# Substitutions in an antibody Fv against a Sulfuracidifex UPF0033 protein

The target was a UPF0033 domain-containing protein from Sulfuracidifex, possibly a single domain of it: MRSEVNLVGLCCSVPQLIVYSKVKKMKDNDVLEVVVERGSSQEQDVVMVIKKFGIDLVYSDEGDLRRYVIELPKARPRGLP

The starting Fv, numbered sequentially along each chain: VH: QVQLVESGGGLIQPGGSLRLSCAASGFDVSNSHMSWVRQAPGKGLEWVSVITYRGSTNYADSVKGRFTISRDNSKNTLYLQMNSLRAEDTAVYYCARFTLALALFRYWGQGTLVTVSS VL: QSALTQPPSASGSPGQSVTISCTGTSSDFGGSNTVSWYQQHPGKAPKLMIYEVSRRLSGVPDRFSGSKSGNTASLTVSGLQAEDEADYYCSSGDSSRLYFVFGGGTKLTVL

Structure prediction before any mutation:
Amino acid sequence: MRSEVNLVGLCCSVPQLIVYSKVKKMKDNDVLEVVVERGSSQEQDVVMVIKKFGIDLVYSDEGDLRRYVIELPKARPRGLP
Amino acid sequence: QVQLVESGGGLIQPGGSLRLSCAASGFDVSNSHMSWVRQAPGKGLEWVSVITYRGSTNYADSVKGRFTISRDNSKNTLYLQMNSLRAEDTAVYYCARFTLALALFRYWGQGTLVTVSS
Amino acid sequence: QSALTQPPSASGSPGQSVTISCTGTSSDFGGSNTVSWYQQHPGKAPKLMIYEVSRRLSGVPDRFSGSKSGNTASLTVSGLQAEDEADYYCSSGDSSRLYFVFGGGTKLTVL
């Protein structure tokens, strides 16, 4: 299943909670695309989640927007909750 | 930072065997899809083999039955066992981290040269 | 087993645009958008430039663009610069069959 979540315009803890919840529910062969504003706190939240799960960094820029493509090899995050 | 370092290349006679190694750092091989890609001198890239994080494998038809991809997760290392080597197997062998859903090779090592010659 | 077909060479003058084609069979591309493009300078490993037909990996100049029509993908390099002189490879694959293929490569010369 390929799905997209757009975090543009969201603030505070909401982007991190959305991405974390989505990634935690991913199954094998699922793909999640995450759209953020380049250099934003939303992007920082996405990067933090990506690193927590040990996911490969694949992303592209679309003007001021950045699209991360997430493929999760393993469901359980490494390290802290 | 992701780093891949291949080793084990060298000169071998036709019919011989050789095992290539790829030491990974900056990520866990056990939680990654990995691949071997080769390039004959002066020629183009040829996909050789893939192993998924669950351990499923496949091979190019040109090497199927002769080559075996494997990994040792405790050493964070990918392997390519090459048997029944032929002159046409002469190439630089690259280790790559593979993104399965996008069918792409994101990170590459420097390569190791295998020469199969009498 | 098949390989994707690319012209063996392409050339252009600085500032011009060059387009490199990549043609496969229907089984190589059949409804798939998993086309990637790699740049390789002499003595170096390949570097991913474009994935999923037209998405530029972050850090790749916007003068590199990709497109696809039917079973032919294209890489266009506009505003050609000396550092663009390299070999370029397309790739595609079928992740459900774990089967992947590269093009034969195109040597791009900047005149």

All structures, and all gains, losses and ties in binding, were computed rather than measured.

## 1. Heavy 53, light 51 and light 57

This variant had leucine in place of heavy Tyr53, asparagine in place of light Tyr51 and isoleucine in place of light Leu57. Tyr53, in CDR-H2, had hydrogen-bonded to target Asp28 and rested against Lys74. Tyr51, a framework residue, had covered target Val58 and Ser60 and hydrogen-bonded to the latter, while light Leu57 only grazed target Tyr59.

The variant was predicted to bind more weakly than its parent, the starting design. It could not be placed reliably on the target. Losing both aromatic rings may have cost too much contact surface, but no single substitution could be blamed.

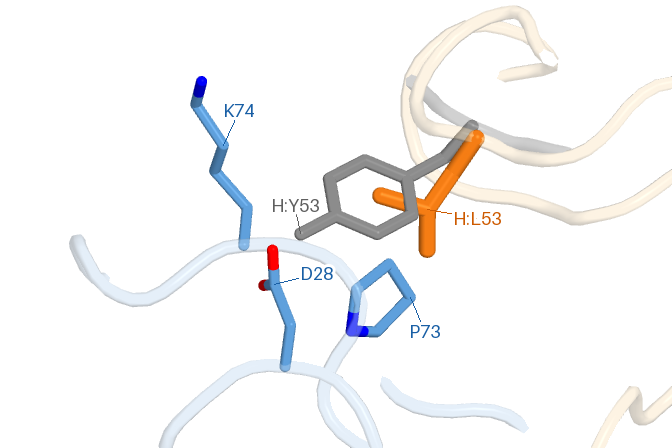
Leucine in place of heavy Tyr53, laid onto the parent's pose near target Asp28, Pro73 and Lys74, with the old side chain gray, the new one orange and the target blue. In every panel, a dashed line is a polar contact in that particular model; the discussion ignores those that don't recur across predictions.

## 2. Heavy 54, heavy 107 and light 55

Next came isoleucine in place of heavy Arg54, threonine in place of heavy Tyr107 and serine in place of light Arg55. The arginines had formed salt bridges with target Asp28 and Glu33 respectively, and Tyr107 had lain against target Asp56.

Our model estimated that these substitutions greatly diminished binding. Again no dependable pose emerged. All of them removed partners of acidic target residues, which plausibly explained the loss.

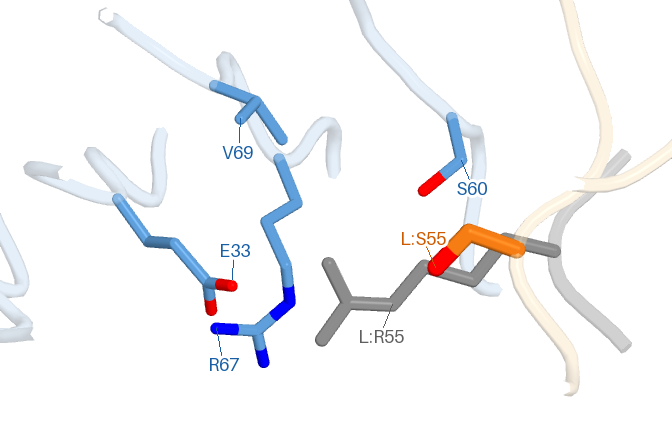
Serine in place of light Arg55, with target Glu33, Ser60, Arg67 and Val69.

## 3. Heavy 100

This variant put valine in place of heavy Leu100, a CDR-H3 residue whose contact was a backbone hydrogen bond to target Glu71.

The computed call on binding was unfavorable, and the pose was uncertain. Valine has the same backbone groups, so the parent's contacts did not explain the result. The shorter side chain may have supported the loop less well.

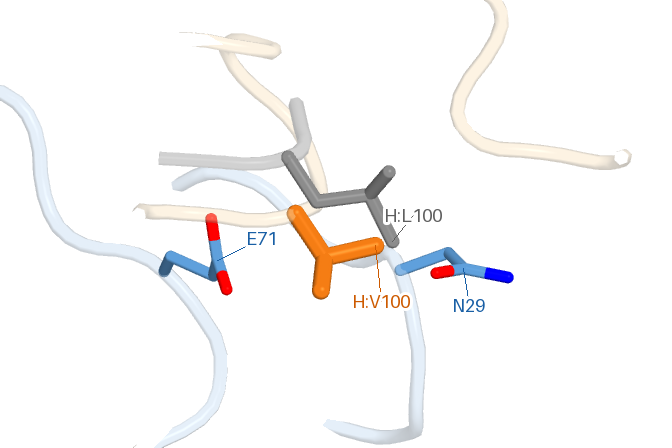
Valine in place of heavy Leu100, with target Asn29 and Glu71.

## 4. Heavy 100

The same position was tried with glutamate in place of Leu100, whose backbone bonded to target Glu71.

The model expected binding to fall, and gave no trustworthy pose. A carboxylate near Glu71 could have been repelled, but neutral valine had also lost ground, so losing leucine's hydrophobic bulk may have mattered as much.

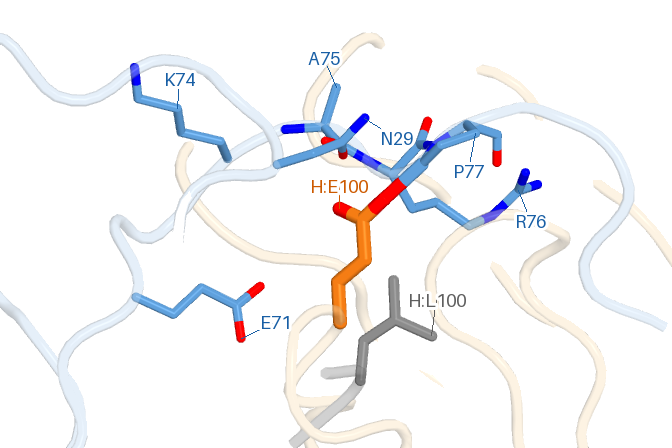
Glutamate in place of heavy Leu100, with target Asn29, Glu71 and Lys74 through Pro77.

## 5. Heavy 54

Here tyrosine stood in place of heavy Arg54, which had lain against target Asp28 and formed a salt bridge with it.

The predicted verdict was that binding worsened, so the starting design remained the parent. The complex could not be modelled with confidence. Tyrosine offers bulk and a hydroxyl but no charge, suggesting that Asp28 needed a positive partner, as the earlier isoleucine variant had hinted.

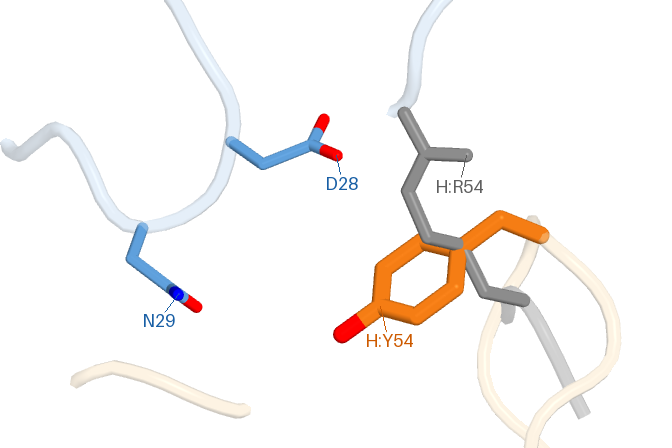
Tyrosine in place of heavy Arg54, with target Asp28 and Asn29.

## 6. Heavy 31, heavy 99 and light 51

This variant combined methionine in place of heavy Asn31, methionine in place of heavy Thr99 and phenylalanine in place of light Tyr51. Asn31 had touched target Lys74. Thr99 had hydrogen-bonded to target Asp56 and touched Glu71, while Tyr51 had covered target Val58 and Ser60 and bonded to Ser60.

It was predicted to bind more strongly and became the parent. Met99 stretched across target Asp56, Leu57, Val58 and Glu71. Phe51 gave up the hydrogen bonds but stayed on Val58, which light Leu57 now also reached, and Met31 made no lasting contact. Better burial of Val58 was a likely reason, although the substitutions were not tested separately.

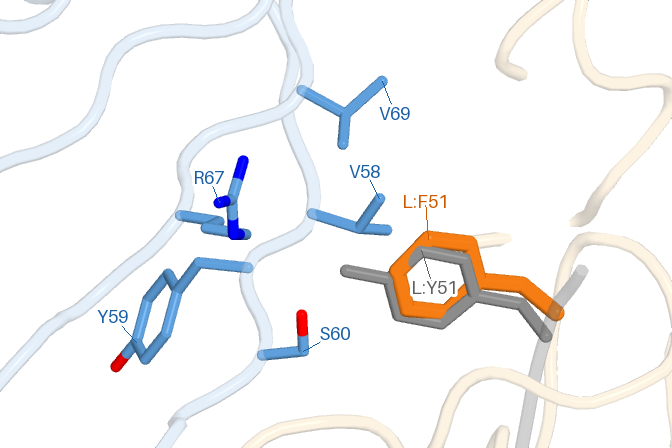
Phenylalanine in place of light Tyr51, with target Val58, Tyr59, Ser60, Arg67 and Val69.

## 7. Heavy 97, heavy 100 and light 51

The substitutions were lysine in place of heavy Arg97, isoleucine in place of heavy Leu100 and tyrosine in place of light Phe51. Arg97 had formed a salt bridge with target Asp56 and bonded to the Gly54 backbone. Leu100 had made its backbone bond to target Glu71, and Phe51 had rested on target Val58.

Our model estimated essentially no change in binding, and the parent was kept. Lys97 held the salt bridge without the Gly54 bond, and Ile100 preserved the backbone bond. Tyr51 bonded to target Ser60 again and reached Val69, while light Ser58 lost a bond to target Asp61. These conservative exchanges were apparently tolerated, though gains and losses may have cancelled.

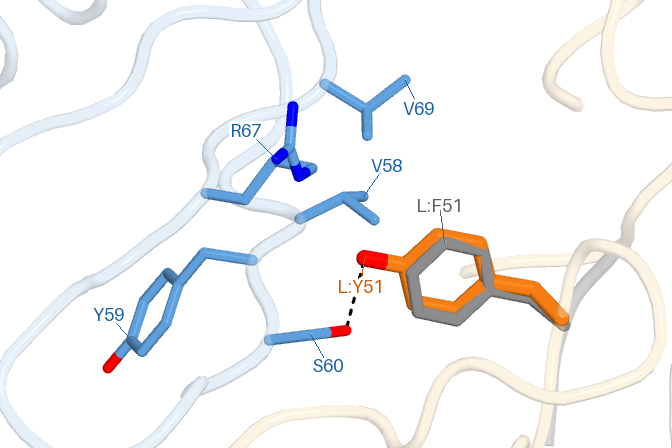
Tyrosine in place of light Phe51, with target Val58, Tyr59, Ser60, Arg67 and Val69.

## 8. Heavy 106

This variant had asparagine in place of heavy Arg106. The CDR-H3 arginine had lain along target Asp56 and Val58 and hydrogen-bonded to the backbone of target Leu57.

The computed call was favorable, and Asn106 was carried forward. It kept the backbone bond and added a hydrogen bond to Asp56. Arginine had formed no salt bridge here, so a compact amide probably satisfied these polar groups with less flexibility to give up.

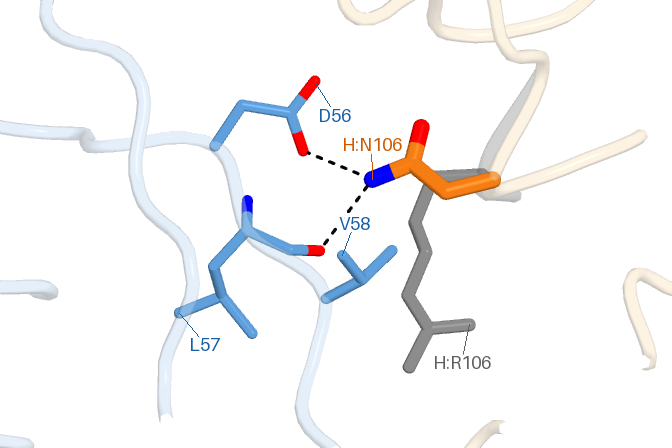
Asparagine in place of heavy Arg106, with target Asp56, Leu57 and Val58.

## 9. Heavy 99

Next was leucine in place of heavy Met99, which in this parent spanned target Asp56, Leu57 and Val58.

The model expected binding to fall, so methionine stayed. Leucine touched the same residues and Glu71 besides, while heavy His33 gained target Pro73 and heavy Tyr53 left target Lys74. The contacts gave no clear explanation, though unbranched methionine may have fitted the surface more easily.

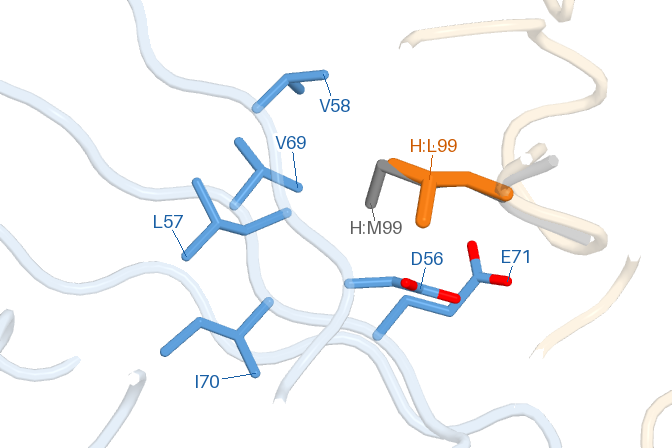
Leucine in place of heavy Met99, with target Asp56 through Val58 and Val69 through Glu71.

## 10. Heavy 101

This variant placed methionine in place of heavy Ala101, which had touched target Glu71 and bonded to it through the backbone.

The predicted verdict was improved binding, making this the parent. Met101 kept both interactions and extended to target Asn29 and Val31. Elsewhere, light Arg55 gained a bond to target Ser60, while heavy His33 lost one to Glu71 and heavy Tyr53 left target Lys74. The longer side chain probably buried surface that alanine had left open.

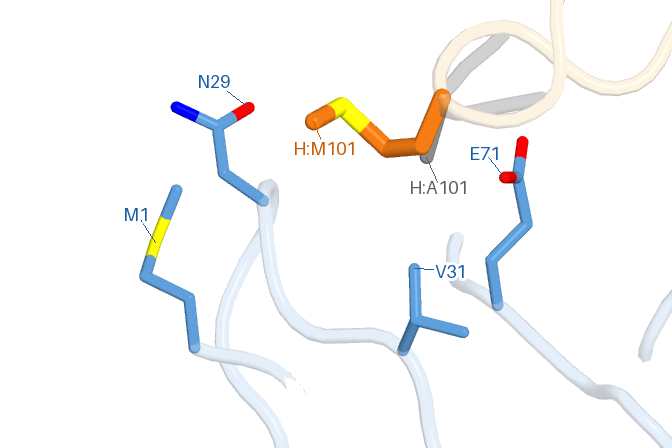
Methionine in place of heavy Ala101, with target Met1, Asn29, Val31 and Glu71.

## 11. Heavy 33, heavy 53 and light 58

The variant combined tyrosine in place of heavy His33, asparagine in place of heavy Tyr53 and glycine in place of light Ser58. His33 had bonded to the target Leu72 backbone and Tyr53 to target Asp28, and both had touched Pro73. Ser58 had lain against target Tyr59, paired with its backbone, and bonded to Asp61 and Arg66.

It was predicted to bind more strongly, and all these substitutions were carried forward. Tyr33 bonded to the Asp28 backbone, and Asn53 to both Asp28 and the target Lys74 backbone, with each still touching Pro73. Gly58 retained only the backbone pairing, and heavy Met99 reached target Val69. The rearranged heavy-chain pair may have bridged the two target loops better, but its share of the gain was not isolated.

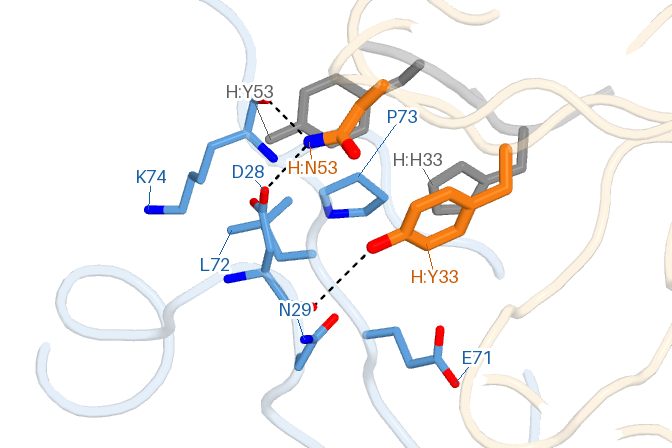
Asparagine in place of heavy Tyr53 and tyrosine in place of heavy His33, with target Asp28, Asn29 and Glu71 through Lys74.

## 12. Heavy 98, light 34 and light 97

Here the substitutions were leucine in place of heavy Phe98, tyrosine in place of light Thr34 and leucine in place of light Arg97. None of the old residues had made persistent contact with the target.

Our model estimated that binding was about unchanged, and the parent stood. The new residues also stayed clear of the target, which probably explained the tie despite some shifts in neighboring CDR-H3 contacts.

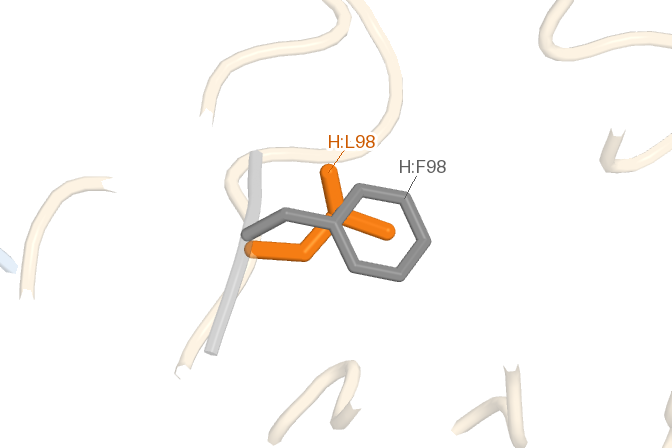
Leucine in place of heavy Phe98, with no target residue close enough to draw.

## 13. Heavy 30, light 51 and light 55

This variant had leucine in place of heavy Ser30, tryptophan in place of light Phe51 and histidine in place of light Arg55. Ser30 had only brushed target Lys74 and Ala75, whereas Phe51 had covered target Val58, Tyr59, Ser60 and Val69. Arg55 had formed a salt bridge with target Glu33 and bonded to Ser60, though close to the like charges of Arg2 and Arg67.

The computed call was unfavorable, and the parent was retained. Leu30 reached target Arg76, but Trp51 kept only Val58 and Val69, and His55 held Ser60 without the salt bridge. Either the lost charge pair or a poorer fit of the larger ring could have been responsible.

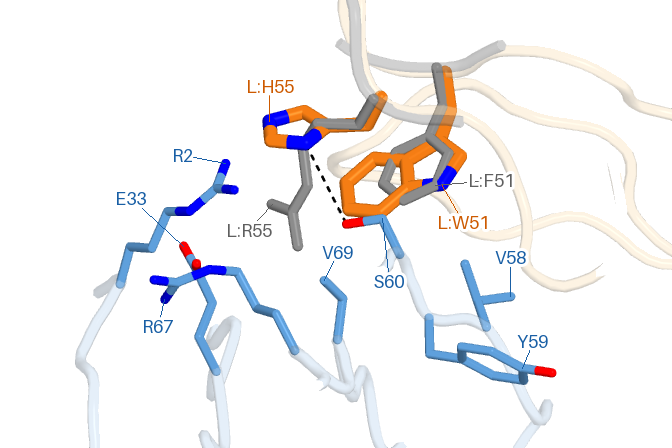
Tryptophan in place of light Phe51 and histidine in place of light Arg55, with target Arg2, Glu33, Val58 through Ser60, Arg67 and Val69.

## 14. Heavy 97

Next came serine in place of heavy Arg97, the residue that formed a salt bridge with target Asp56 and bonded to the Gly54 backbone.

The model expected binding to fall, and arginine stayed. Serine managed only a hydrogen bond to Asp56. Heavy Met99 and Asn106 gained contacts nearby, but heavy Tyr33 and Asn53 lost their hydrogen bonds to the target. Since the lysine variant had held level, a long, positive side chain was probably what mattered.

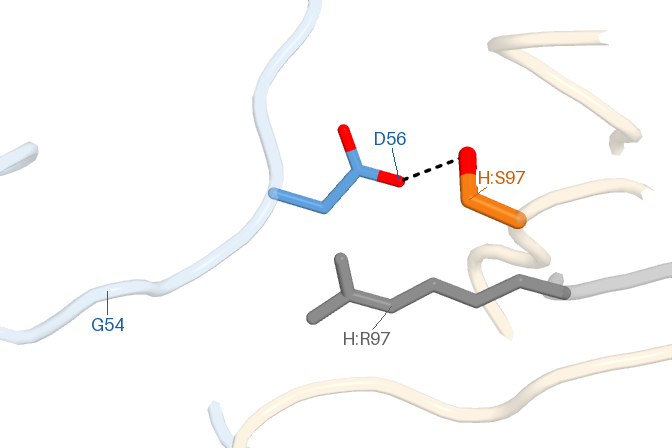
Serine in place of heavy Arg97, with target Gly54 and Asp56.

## 15. Heavy 101, light 57 and light 58

This variant combined valine in place of heavy Met101, proline in place of light Leu57 and serine in place of light Gly58. Met101 had touched target Asn29, Val31 and Glu71, light Leu57 had rested on target Val58, and Gly58 had paired with the target Tyr59 backbone.

The predicted verdict was that binding worsened, leaving the parent unchanged. Val101 touched the same residues as methionine, and Ser58 recovered its bonds to target Asp61 and Arg66. Pro57, however, left Val58, while heavy Met99 shifted off target Val69 and heavy Tyr107 off target Asp56. Looser cover of the valines may have outweighed the restored bonds, but the cause was not isolated.

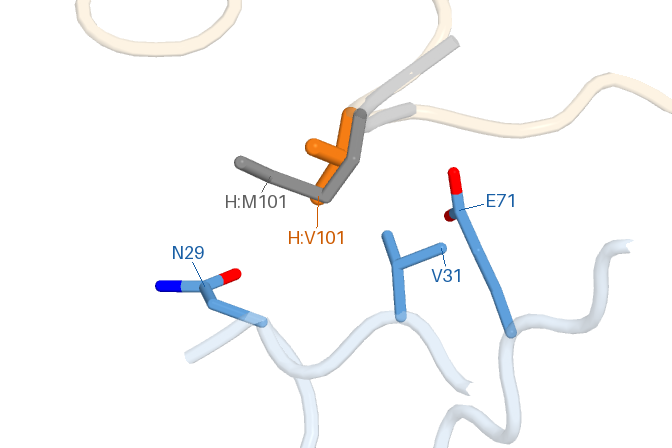
Valine in place of heavy Met101, with target Asn29, Val31 and Glu71.

## The resulting design

Variant 11 was the best overall, with a confidently modelled interface and far better predicted binding than the start. It carried heavy Met31, Tyr33, Asn53, Met99, Met101 and Asn106, and light Phe51 and Gly58.

Its sequence was: VH: QVQLVESGGGLIQPGGSLRLSCAASGFDVSMSYMSWVRQAPGKGLEWVSVITNRGSTNYADSVKGRFTISRDNSKNTLYLQMNSLRAEDTAVYYCARFMLMLALFNYWGQGTLVTVSS VL: QSALTQPPSASGSPGQSVTISCTGTSSDFGGSNTVSWYQQHPGKAPKLMIFEVSRRLGGVPDRFSGSKSGNTASLTVSGLQAEDEADYYCSSGDSSRLYFVFGGGTKLTVL

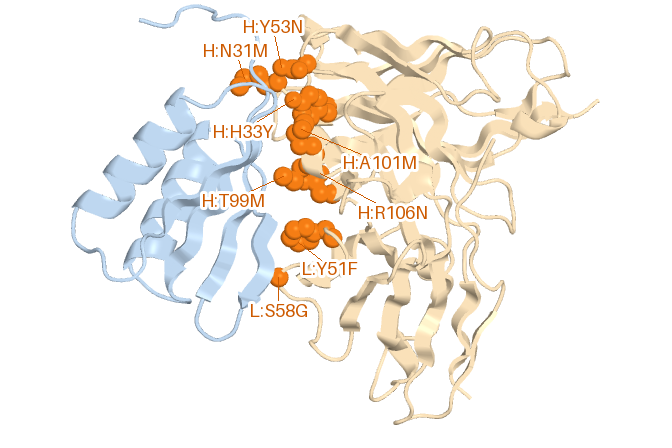
The whole final complex, with the target pale blue, the binder pale orange and side chains that differ from the start as orange spheres.

## What the predictions favored

The predictions favored hydrophobic cover of the target's strand residues Val31, Val58 and Val69, supplied by heavy Met99, Met101 and Leu102 and light Phe51 and Leu57. Single substitutions supported methionine over leucine at heavy 99 and over alanine at heavy 101. At light 51, phenylalanine or tyrosine appeared suitable, while asparagine and tryptophan occurred only in losing combinations.

Around this patch, they favored positive partners for the target's acids: heavy Arg54 for Asp28, heavy Arg97 or perhaps lysine for Asp56 and, less certainly, light Arg55 for Glu33. Asparagine suited heavy 106, beside target Asp56. Heavy Tyr33 and Asn53 bonded to the target's loops as part of a winning combination. Backbone hydrogen bonds tied heavy 100 to 102 to target Glu71, and light 58 to target Tyr59.

The changes to avoid, by these predictions, were removing the arginines' charge at heavy 54 or 97, putting valine or glutamate at heavy 100, and combinations that uncovered the target's valines. Substitutions away from the interface brought no predicted gain.